A leucine in a loop near the C terminus of the target, a cupin, was the landmark of this binding site. Acidic residues lay near it in the chain, and alongside ran a β-strand with backbone groups free for pairing.

Target sequence: MHGYIQNLQQASVMNTDFRRVLYTGKYSQLLLVSLKPGEETGFIVHMQDQFLGVDKGMGHIIINGVTTEVETGYAIIVPAGVNHNLINTGKFDLKVHSVYSPPNHLDGTVCHLRVYADVTERLFDGVTTE

Starting minibinder, 72 residues: SPDEPEQEVEVVEVDGYTIRILYNKKTHQLKIIIKGPPYEVLKANPETARKIREVIERARREAEERARRAAQ

Predicted starting complex, target first:
Amino acid sequence: MHGYIQNLQQASVMNTDFRRVLYTGKYSQLLLVSLKPGEETGFIVHMQDQFLGVDKGMGHIIINGVTTEVETGYAIIVPAGVNHNLINTGKFDLKVHSVYSPPNHLDGTVCHLRVYADVTERLFDGVTTE
Amino acid sequence: SPDEPEQEVEVVEVDGYTIRILYNKKTHQLKIIIKGPPYEVLKANPETARKIREVIERARREAEERARRAAQ
């Protein structure tokens, strides 16, 4: 096994895909998110704990109906089962990296545009990167 | 069979909101995606918010029960 060793800040800022899975381990899944101005993940409930780190930009995170403003450098933890929505309130793309514990998406998933993400969503099937 | 999907999708419509409920039969993972009018509209309509919450809670209970039975 080799793991994942990259400049995450650089990868996140350069990413233009709405969602891009970078590495899927047994217990953790690393991915990138890019939201265009005014875009949002939408209200989501998933059974994983989710870490999000804001790499560039600004927005709102809504957790159980409580809105918090976030910007570059913020860390967010969404506990498992908690309804949440991340919204880009800035004028530029919002760049975020995220870790699900355990994995949430199929390994290797790339969704280029937000508009297709919900209808093409495939849940983790147990297959890791390595 | 090779045609049987691992992932089930249920769609529920509530007052202009579309709730997609995804369940993976192999991993027993659940995900719920709520799409519709802006959040400000939902804040102004507590009855709609209650209906959506009830759909979420039902889906969680059903997924937990299915996972429990599959583990036996």
């Amino acid at each position: 096994m080799h793991g994942y060793i990259q400049n995450l800040q650089q990868a996140s800022v350069m990413n233009t895909d709405f969602r891009r899975v970078l590495y899927t381990g047994k217990y953790s899944q690393l991915l990138l998110v890019s939201l265009k101005p005014g875009e949002e993940t939408g209200f989501i409930v998933h059974m994983q704990d989710q870490f999000l780190g804001v790499d560039k930009g600004m927005g709102h995170i809504i957790i159980n109906g409580v809105t918090t403003e976030v910007e570059t450098g913020y860390a967010i933890i969404v506990p498992a089962g908690v309804n949440h929505n991340l919204i880009n309130t800035g004028k530029f793309d919002l760049k975020v990296h995220s870790v699900y514990s355990p994995p949430n998406h199929l390994d290797g998933t790339v969704c280029h545009l937000r508009v297709y993400a919900d209808v093409t969503e495939r849940l983790f099937d147990g297959v890791t990167t390595e | 069979s090779p045609d049987e999907p691992e992932q089930e999708v249920e769609v529920v419509e509530v007052d202009g909101y579309t709730i997609r409920i995804l369940y993976n039969k192999k991993t027993h993972q659940l995900k719920i995606i709520i799409k519709g009018p802006p959040y400000e509209v939902l804040k102004a309509n507590p009855e709609t918010a209650r209906k959506i919450r009830e759909v979420i809670e039902r889906a969680r209970r059903e997924a937990e029960e299915r996972a429990r039975r599959a583990a036996q």

Nothing was measured experimentally; all structures and binding effects were computational predictions.

In the starting model, the binder's third strand paired with the target backbone at Phe43 and Val45. Side chains from its sheet gathered around the target's landmark Leu123 and nearby Glu121, while its helices met target Phe43, Val45, Met47 and Ile62. Each candidate was made by mutating the best binder so far, the parent, and was compared with it.

Introducing Lys35→Ser was predicted to lower binding sharply. Lys35, on the third strand, had only grazed target Asp118, yet the candidate could not be placed reliably on the target. A positive charge may have helped near this acidic residue, but so faint a contact did not explain so large a loss.

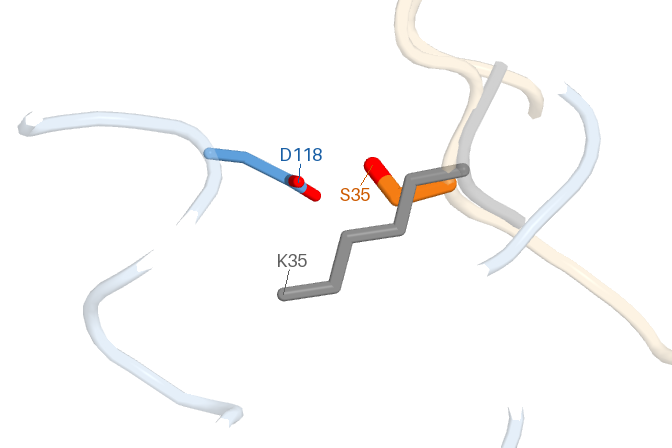
Lys35→Ser overlaid on the parent's pose near target Asp118, with the old side chain gray, the new one orange and the target blue. These views use one predicted model apiece and draw its polar contacts as dashes; the text goes by what most predictions agree on, which may be fewer bonds.

Ile32→Trp was expected to weaken binding greatly. Ile32, also on the third strand, had hydrogen-bonded to target Val45 backbone to backbone and rested its side chain against that residue. With tryptophan, no credible binding arrangement emerged, suggesting that the large indole could not fit between the paired strands' neighbors.

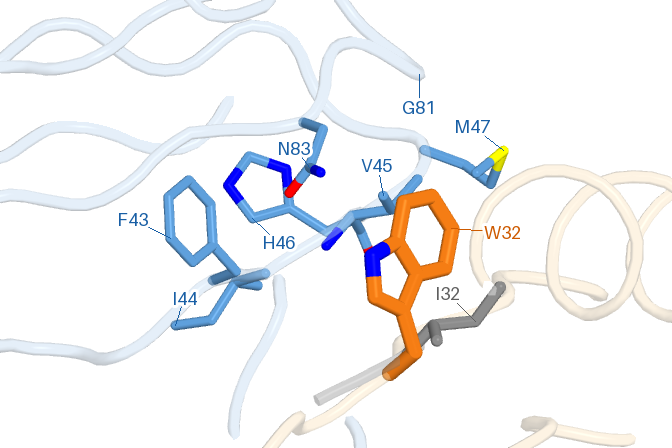
Ile32→Trp overlaid on the parent's pose, among target Phe43, Val45, Met47 and Asn83.

Once Asn24→Gln was in the sequence, predicted affinity was much higher. On the second strand, asparagine had touched target Leu123; glutamine, one methylene longer, reached Asp125 as well, and binder Thr27 settled against target Phe124. The extra reach apparently improved the fit to the target loop. This candidate became the parent.

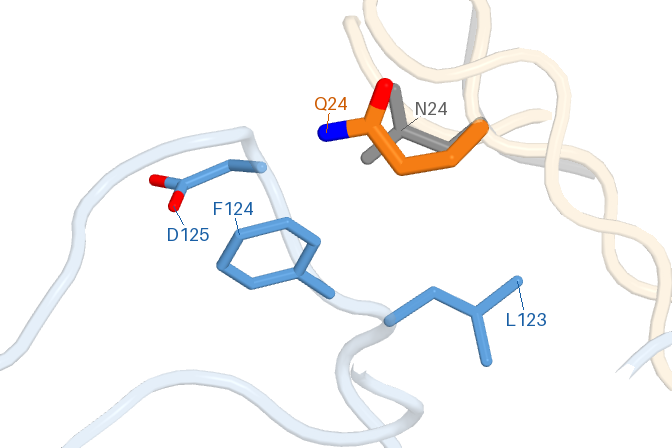
Asn24→Gln beside target Leu123, Phe124 and Asp125.

The takeaway for Gln7→Lys was that modelled binding deteriorated badly. From the first strand, Gln7 had hydrogen-bonded to the target backbone at both Glu121 and Leu123, whereas lysine kept only the Glu121 bond. An amide can both donate and accept hydrogen bonds, but an ammonium group can only donate, which may be why the bridge broke.

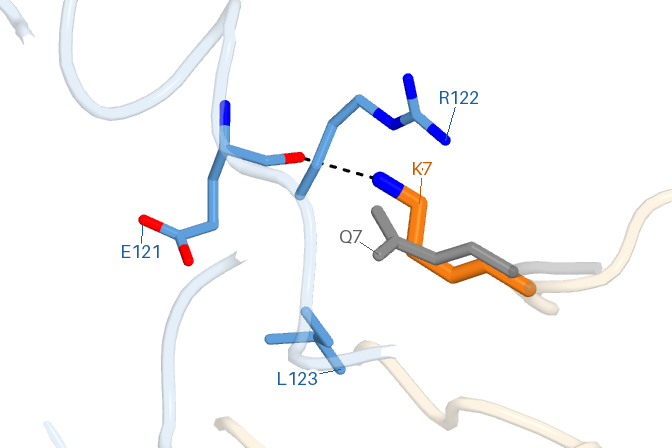
Gln7→Lys beside target Glu121, Arg122 and Leu123.

The reading on Gln29→His, Lys31→His and Ile33→Glu together was a large predicted loss in affinity. Along the third strand, His29 preserved the hydrogen bond to target Gln48 and added one to the backbone of Pro103. His31, however, retained only target Leu123, giving up lysine's packing against Ile44 and its salt bridge with Glu121. Glu33 put a negative charge beside target Asp118, where isoleucine had packed. Either electrostatic change could have hurt, but neither was tested alone.

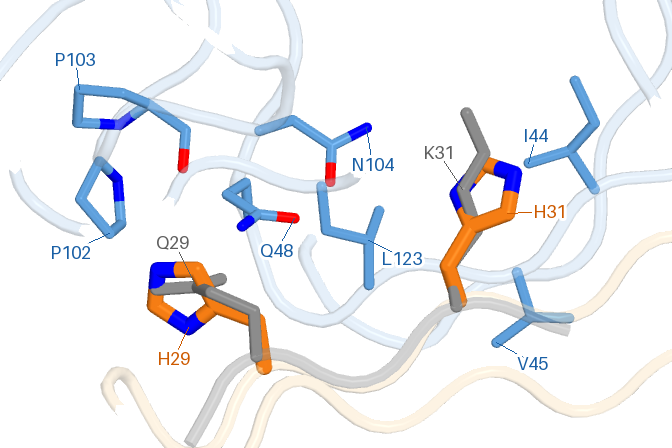
Lys31→His and Gln29→His among target Ile44, Gln48, Pro103 and Leu123.

Introducing Arg20→Gln was predicted to leave binding essentially intact. This second-strand arginine had merely brushed target Asp118 and Val119, and glutamine still brushed Asp118. The charge seemed to contribute little here, and the parent was retained.

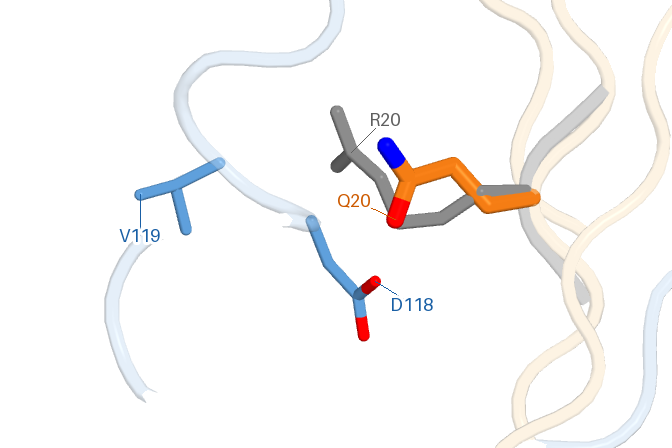
Arg20→Gln near target Asp118 and Val119.

Gln7→Ala was expected to weaken binding severely. Alanine could form neither hydrogen bond to the backbone of target Glu121 and Leu123, and a new salt bridge from binder Glu6 to target Arg122 did not compensate. Taken with the lysine result, this pointed to the value of glutamine's bridging amide.

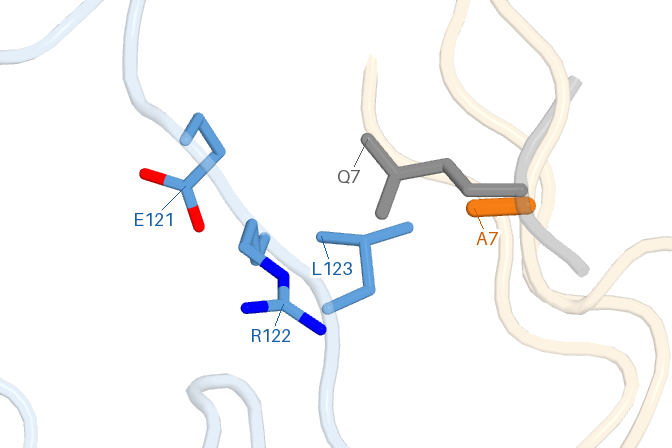
Gln7→Ala facing target Glu121, Arg122 and Leu123.

With Glu4→Tyr in place, computed affinity was higher. Glutamate, in the binder's N-terminal loop, had made no lasting contact. Tyrosine lay against target Leu106 and Arg122 and hydrogen-bonded to the backbone of Leu123, so a ring with a polar tip seemed well suited to this edge of the site. The mutation joined Gln24 in the new parent.

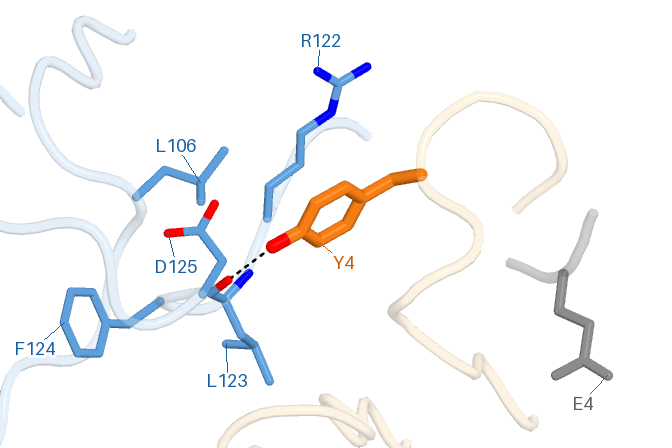
Glu4→Tyr near target Leu106, Arg122 and Leu123, with the old binder overlaid on the new pose.

For Tyr4→Asp, the upshot was that predicted binding deteriorated. Aspartate formed a salt bridge with target Arg122 but lost the Leu106 packing and the bond to Leu123. An ion pair was apparently worth less here than tyrosine's reach and surface.

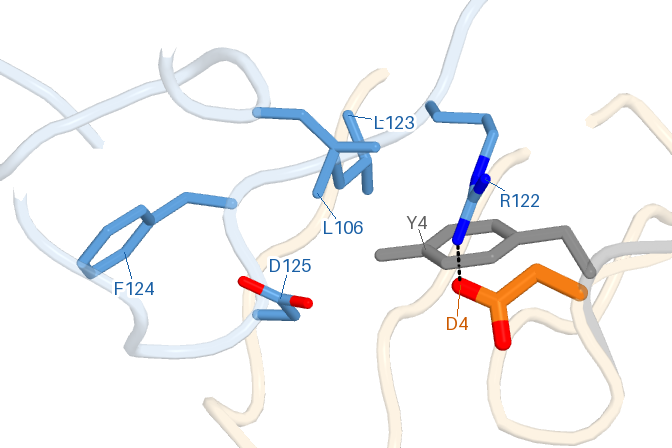
Tyr4→Asp near target Leu106, Arg122 and Leu123.

Gln29→Asn probably made no real difference to modelled affinity. The shorter amide kept the hydrogen bond to target Gln48, added one to the backbone of Asn104 and touched Leu123. These extra contacts brought no clear advantage, so the parent kept glutamine.

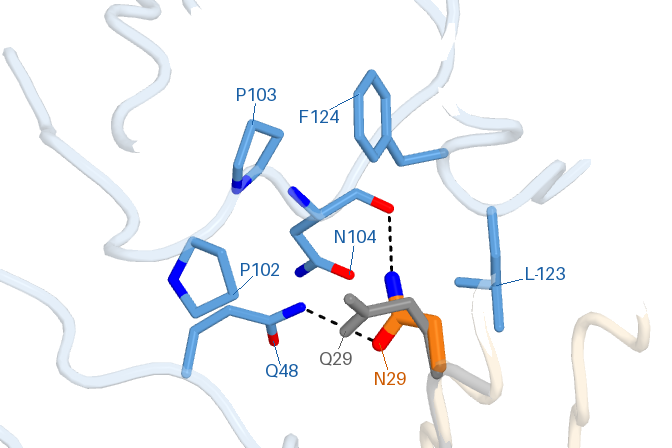
Gln29→Asn among target Gln48, Asn104 and Leu123.

Introducing Lys26→His was predicted to lower binding. This loop lysine had lightly touched target Asp125, whereas histidine found no stable partner. Contacts shifted elsewhere too: some formed, but binder Tyr4 and Gln7 lost their backbone partners at target Leu123 and Glu121, respectively. A long, positive side chain may have helped to align the acidic target loop.

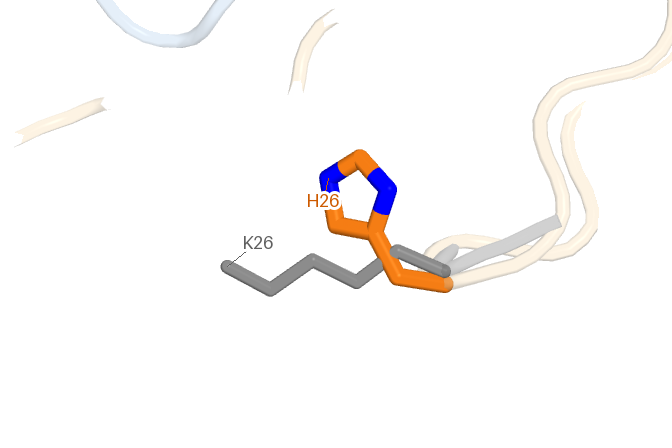
Lys26→His, with the old binder overlaid on the new pose and no target residue close enough to draw.

The combination of Gln7→Glu, Ile32→Leu and Arg60→Ile was expected to weaken binding. Leu32 preserved the contacts with target Val45, and Ile60, on the second helix, met target Met47 as arginine had. Glu7 kept the bond to target Leu123 but exchanged the Glu121 bond for a salt bridge with Arg122, while binder Tyr4 lost its hold on target Leu106 and Leu123. Position 7 was thus a plausible cause, though its effect was not isolated.

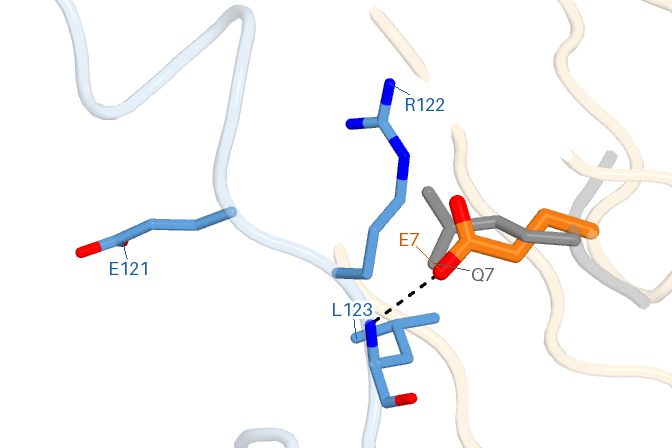
Gln7→Glu beside target Glu121, Arg122 and Leu123.

Once Gln24→Leu, Lys31→Arg and Ile34→Val were in the sequence, predicted affinity was lower. Val34 maintained the strand pairing with target Phe43, and Arg31 kept the salt bridge to target Glu121 while trading Ile44 packing for hydrogen bonds to Asn104. Leu24 still met target Leu123, but both it and binder Thr27 lost touch with target Phe124. A looser grip on that loop may have outweighed the new bonds.

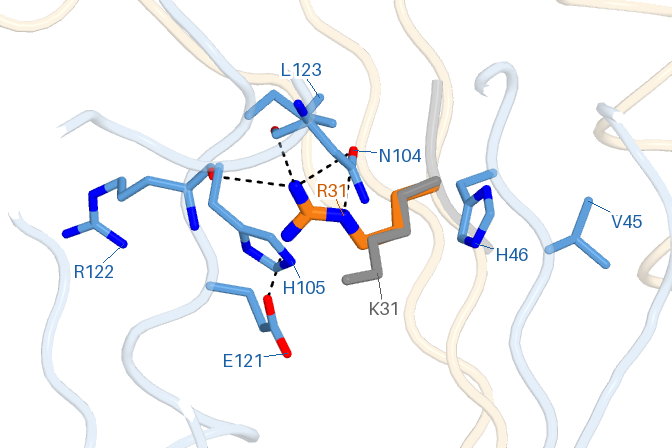
Lys31→Arg among target Asn104, Glu121 and Leu123.

The takeaway for Tyr4→Ile, Gln29→Leu and Ile56→Ala was that computed binding declined. Ile4 held none of tyrosine's contacts, Leu29 exchanged the hydrogen bond to target Gln48 for packing against Phe124, and Ala56, on the second helix, no longer reached target Val45. Each mutation removed an interaction, so the loss could not be assigned to any one.

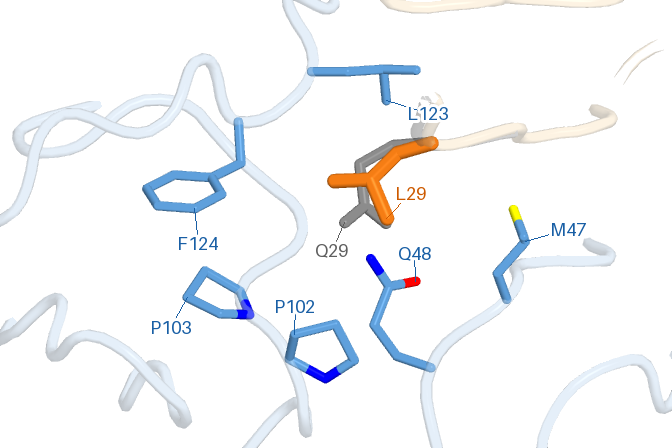
Gln29→Leu among target Gln48, Leu123 and Phe124.

The reading on Ile32→Ala was probably no real change in predicted affinity. Alanine gave up the side-chain contact with target Val45 but preserved the backbone hydrogen bond. Set beside the tryptophan result, this suggested that the position served mainly through its backbone and tolerated trimming better than added bulk. The parent kept isoleucine.

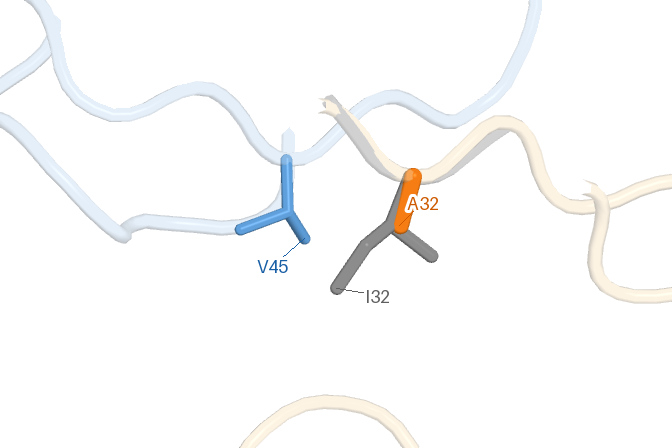
Ile32→Ala opposite target Val45.

Introducing Gln24→Tyr was predicted to lower binding steeply. Tyrosine kept contact with target Leu123 but not Phe124, and the whole binder shifted. Its first helix gained contacts with target Glu40, Phe43 and Ile87, while its Tyr4 came away from target Leu106 and Leu123. The ring was presumably too bulky for the space that glutamine filled.

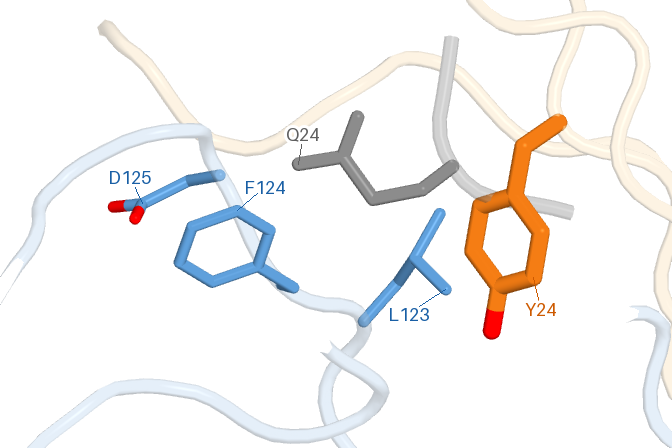
Gln24→Tyr beside target Leu123, Phe124 and Asp125.

Leu22→Arg was expected to weaken binding. On the second strand, leucine had lain against target Glu121 and Leu123. Arginine kept the Leu123 contact but, instead of pairing with Glu121, ended up near target Arg122. Repulsion and lost packing probably both contributed.

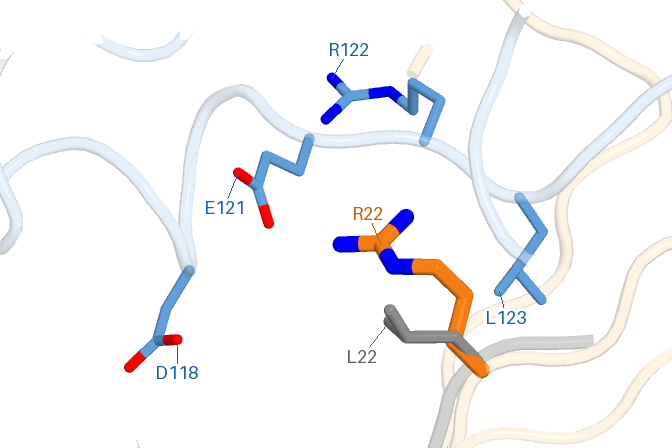
Leu22→Arg among target Glu121, Arg122 and Leu123.

With Asp3→Gly, Gln24→Leu and Lys26→Thr in place, modelled affinity was much lower. Gly3 removed a salt bridge from the binder's N-terminal loop to target Arg122, Leu24 again met target Leu123 without Phe124, and Thr26 lost the light touch on target Asp125. Binder Tyr4 also shed contacts. All three mutations faced the same target loop, and their costs may have accumulated.

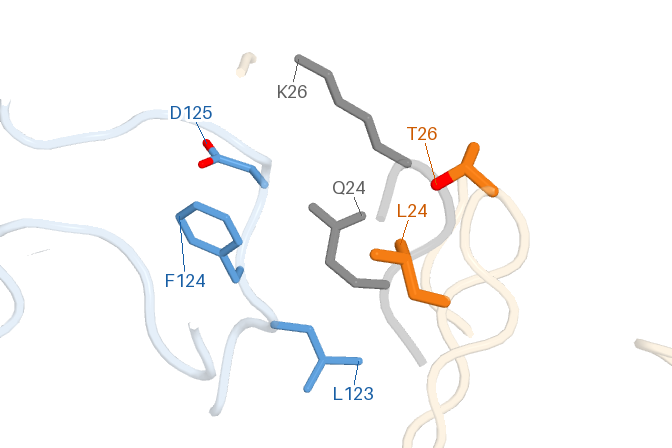
Gln24→Leu and Lys26→Thr near target Leu123, Phe124 and Asp125.

For Gln29→Asn, Lys31→Met and Tyr39→Leu, the upshot was that predicted binding improved. Asn29 kept the hydrogen bond to target Gln48, bonded to Asn104 and touched Leu123. Met31 gave up the Ile44 contact and the salt bridge but still packed against target Glu121 and Leu123, without placing a positive charge near target Arg19. On the first helix, Leu39 covered target Phe43 and Ile62 as tyrosine had, and binder Lys43 gained a hydrogen bond to the backbone of target Gly65. Because Asn29 alone had been neutral, the gain probably involved one or both of its companions. All three were kept.

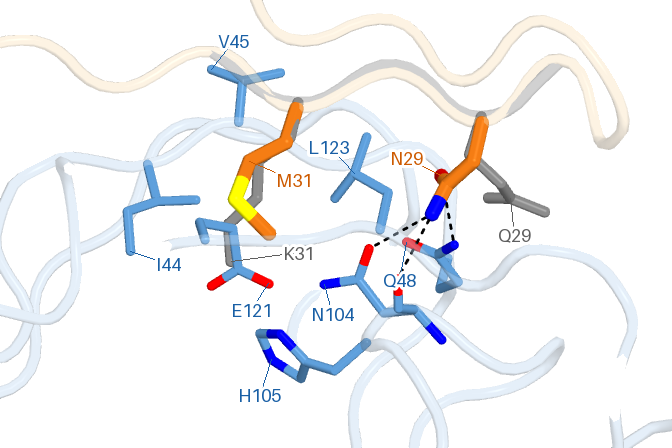
Lys31→Met and Gln29→Asn among target Gln48, Asn104, Glu121 and Leu123.

That candidate was the best of the series. It differed from the start by Glu4→Tyr, Asn24→Gln, Gln29→Asn, Lys31→Met and Tyr39→Leu, and it was predicted to bind far better, through a confidently modelled interface.

Final sequence: SPDYPEQEVEVVEVDGYTIRILYQKKTHNLMIIIKGPPLEVLKANPETARKIREVIERARREAEERARRAAQ

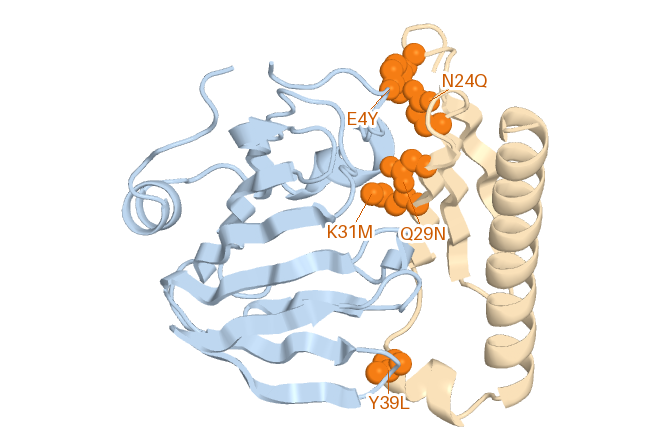
The final complex, with the target pale blue, the binder pale orange and the side chains that differ from the start as orange spheres.

Overall, the predictions favored a binder that paired with the target strand at Phe43 and Val45, through the backbone of binder positions 34 and 32, while gripping the target loop from Glu121 to Asp125. That grip was best with tyrosine at binder position 4, a bridging glutamine at 7, leucine at 22 and glutamine at 24. Lysines at 26 and 35, near target aspartates, were worth keeping despite their faint contacts. The best model also combined an amide at 29 for target Gln48, methionine at 31 against target Leu123, and leucine at 39 over target Phe43 and Ile62.

The predictions tolerated glutamine at binder position 20 and alanine at 32. They disfavored large rings at 24 and 32, a positive charge at 22 and, less certainly, an acid at 33. Candidates that gained a salt bridge to target Arg122 while losing hydrogen bonds to the loop's backbone consistently fared worse, so close fit and well-placed neutral polar groups appeared to serve this site better than added charge.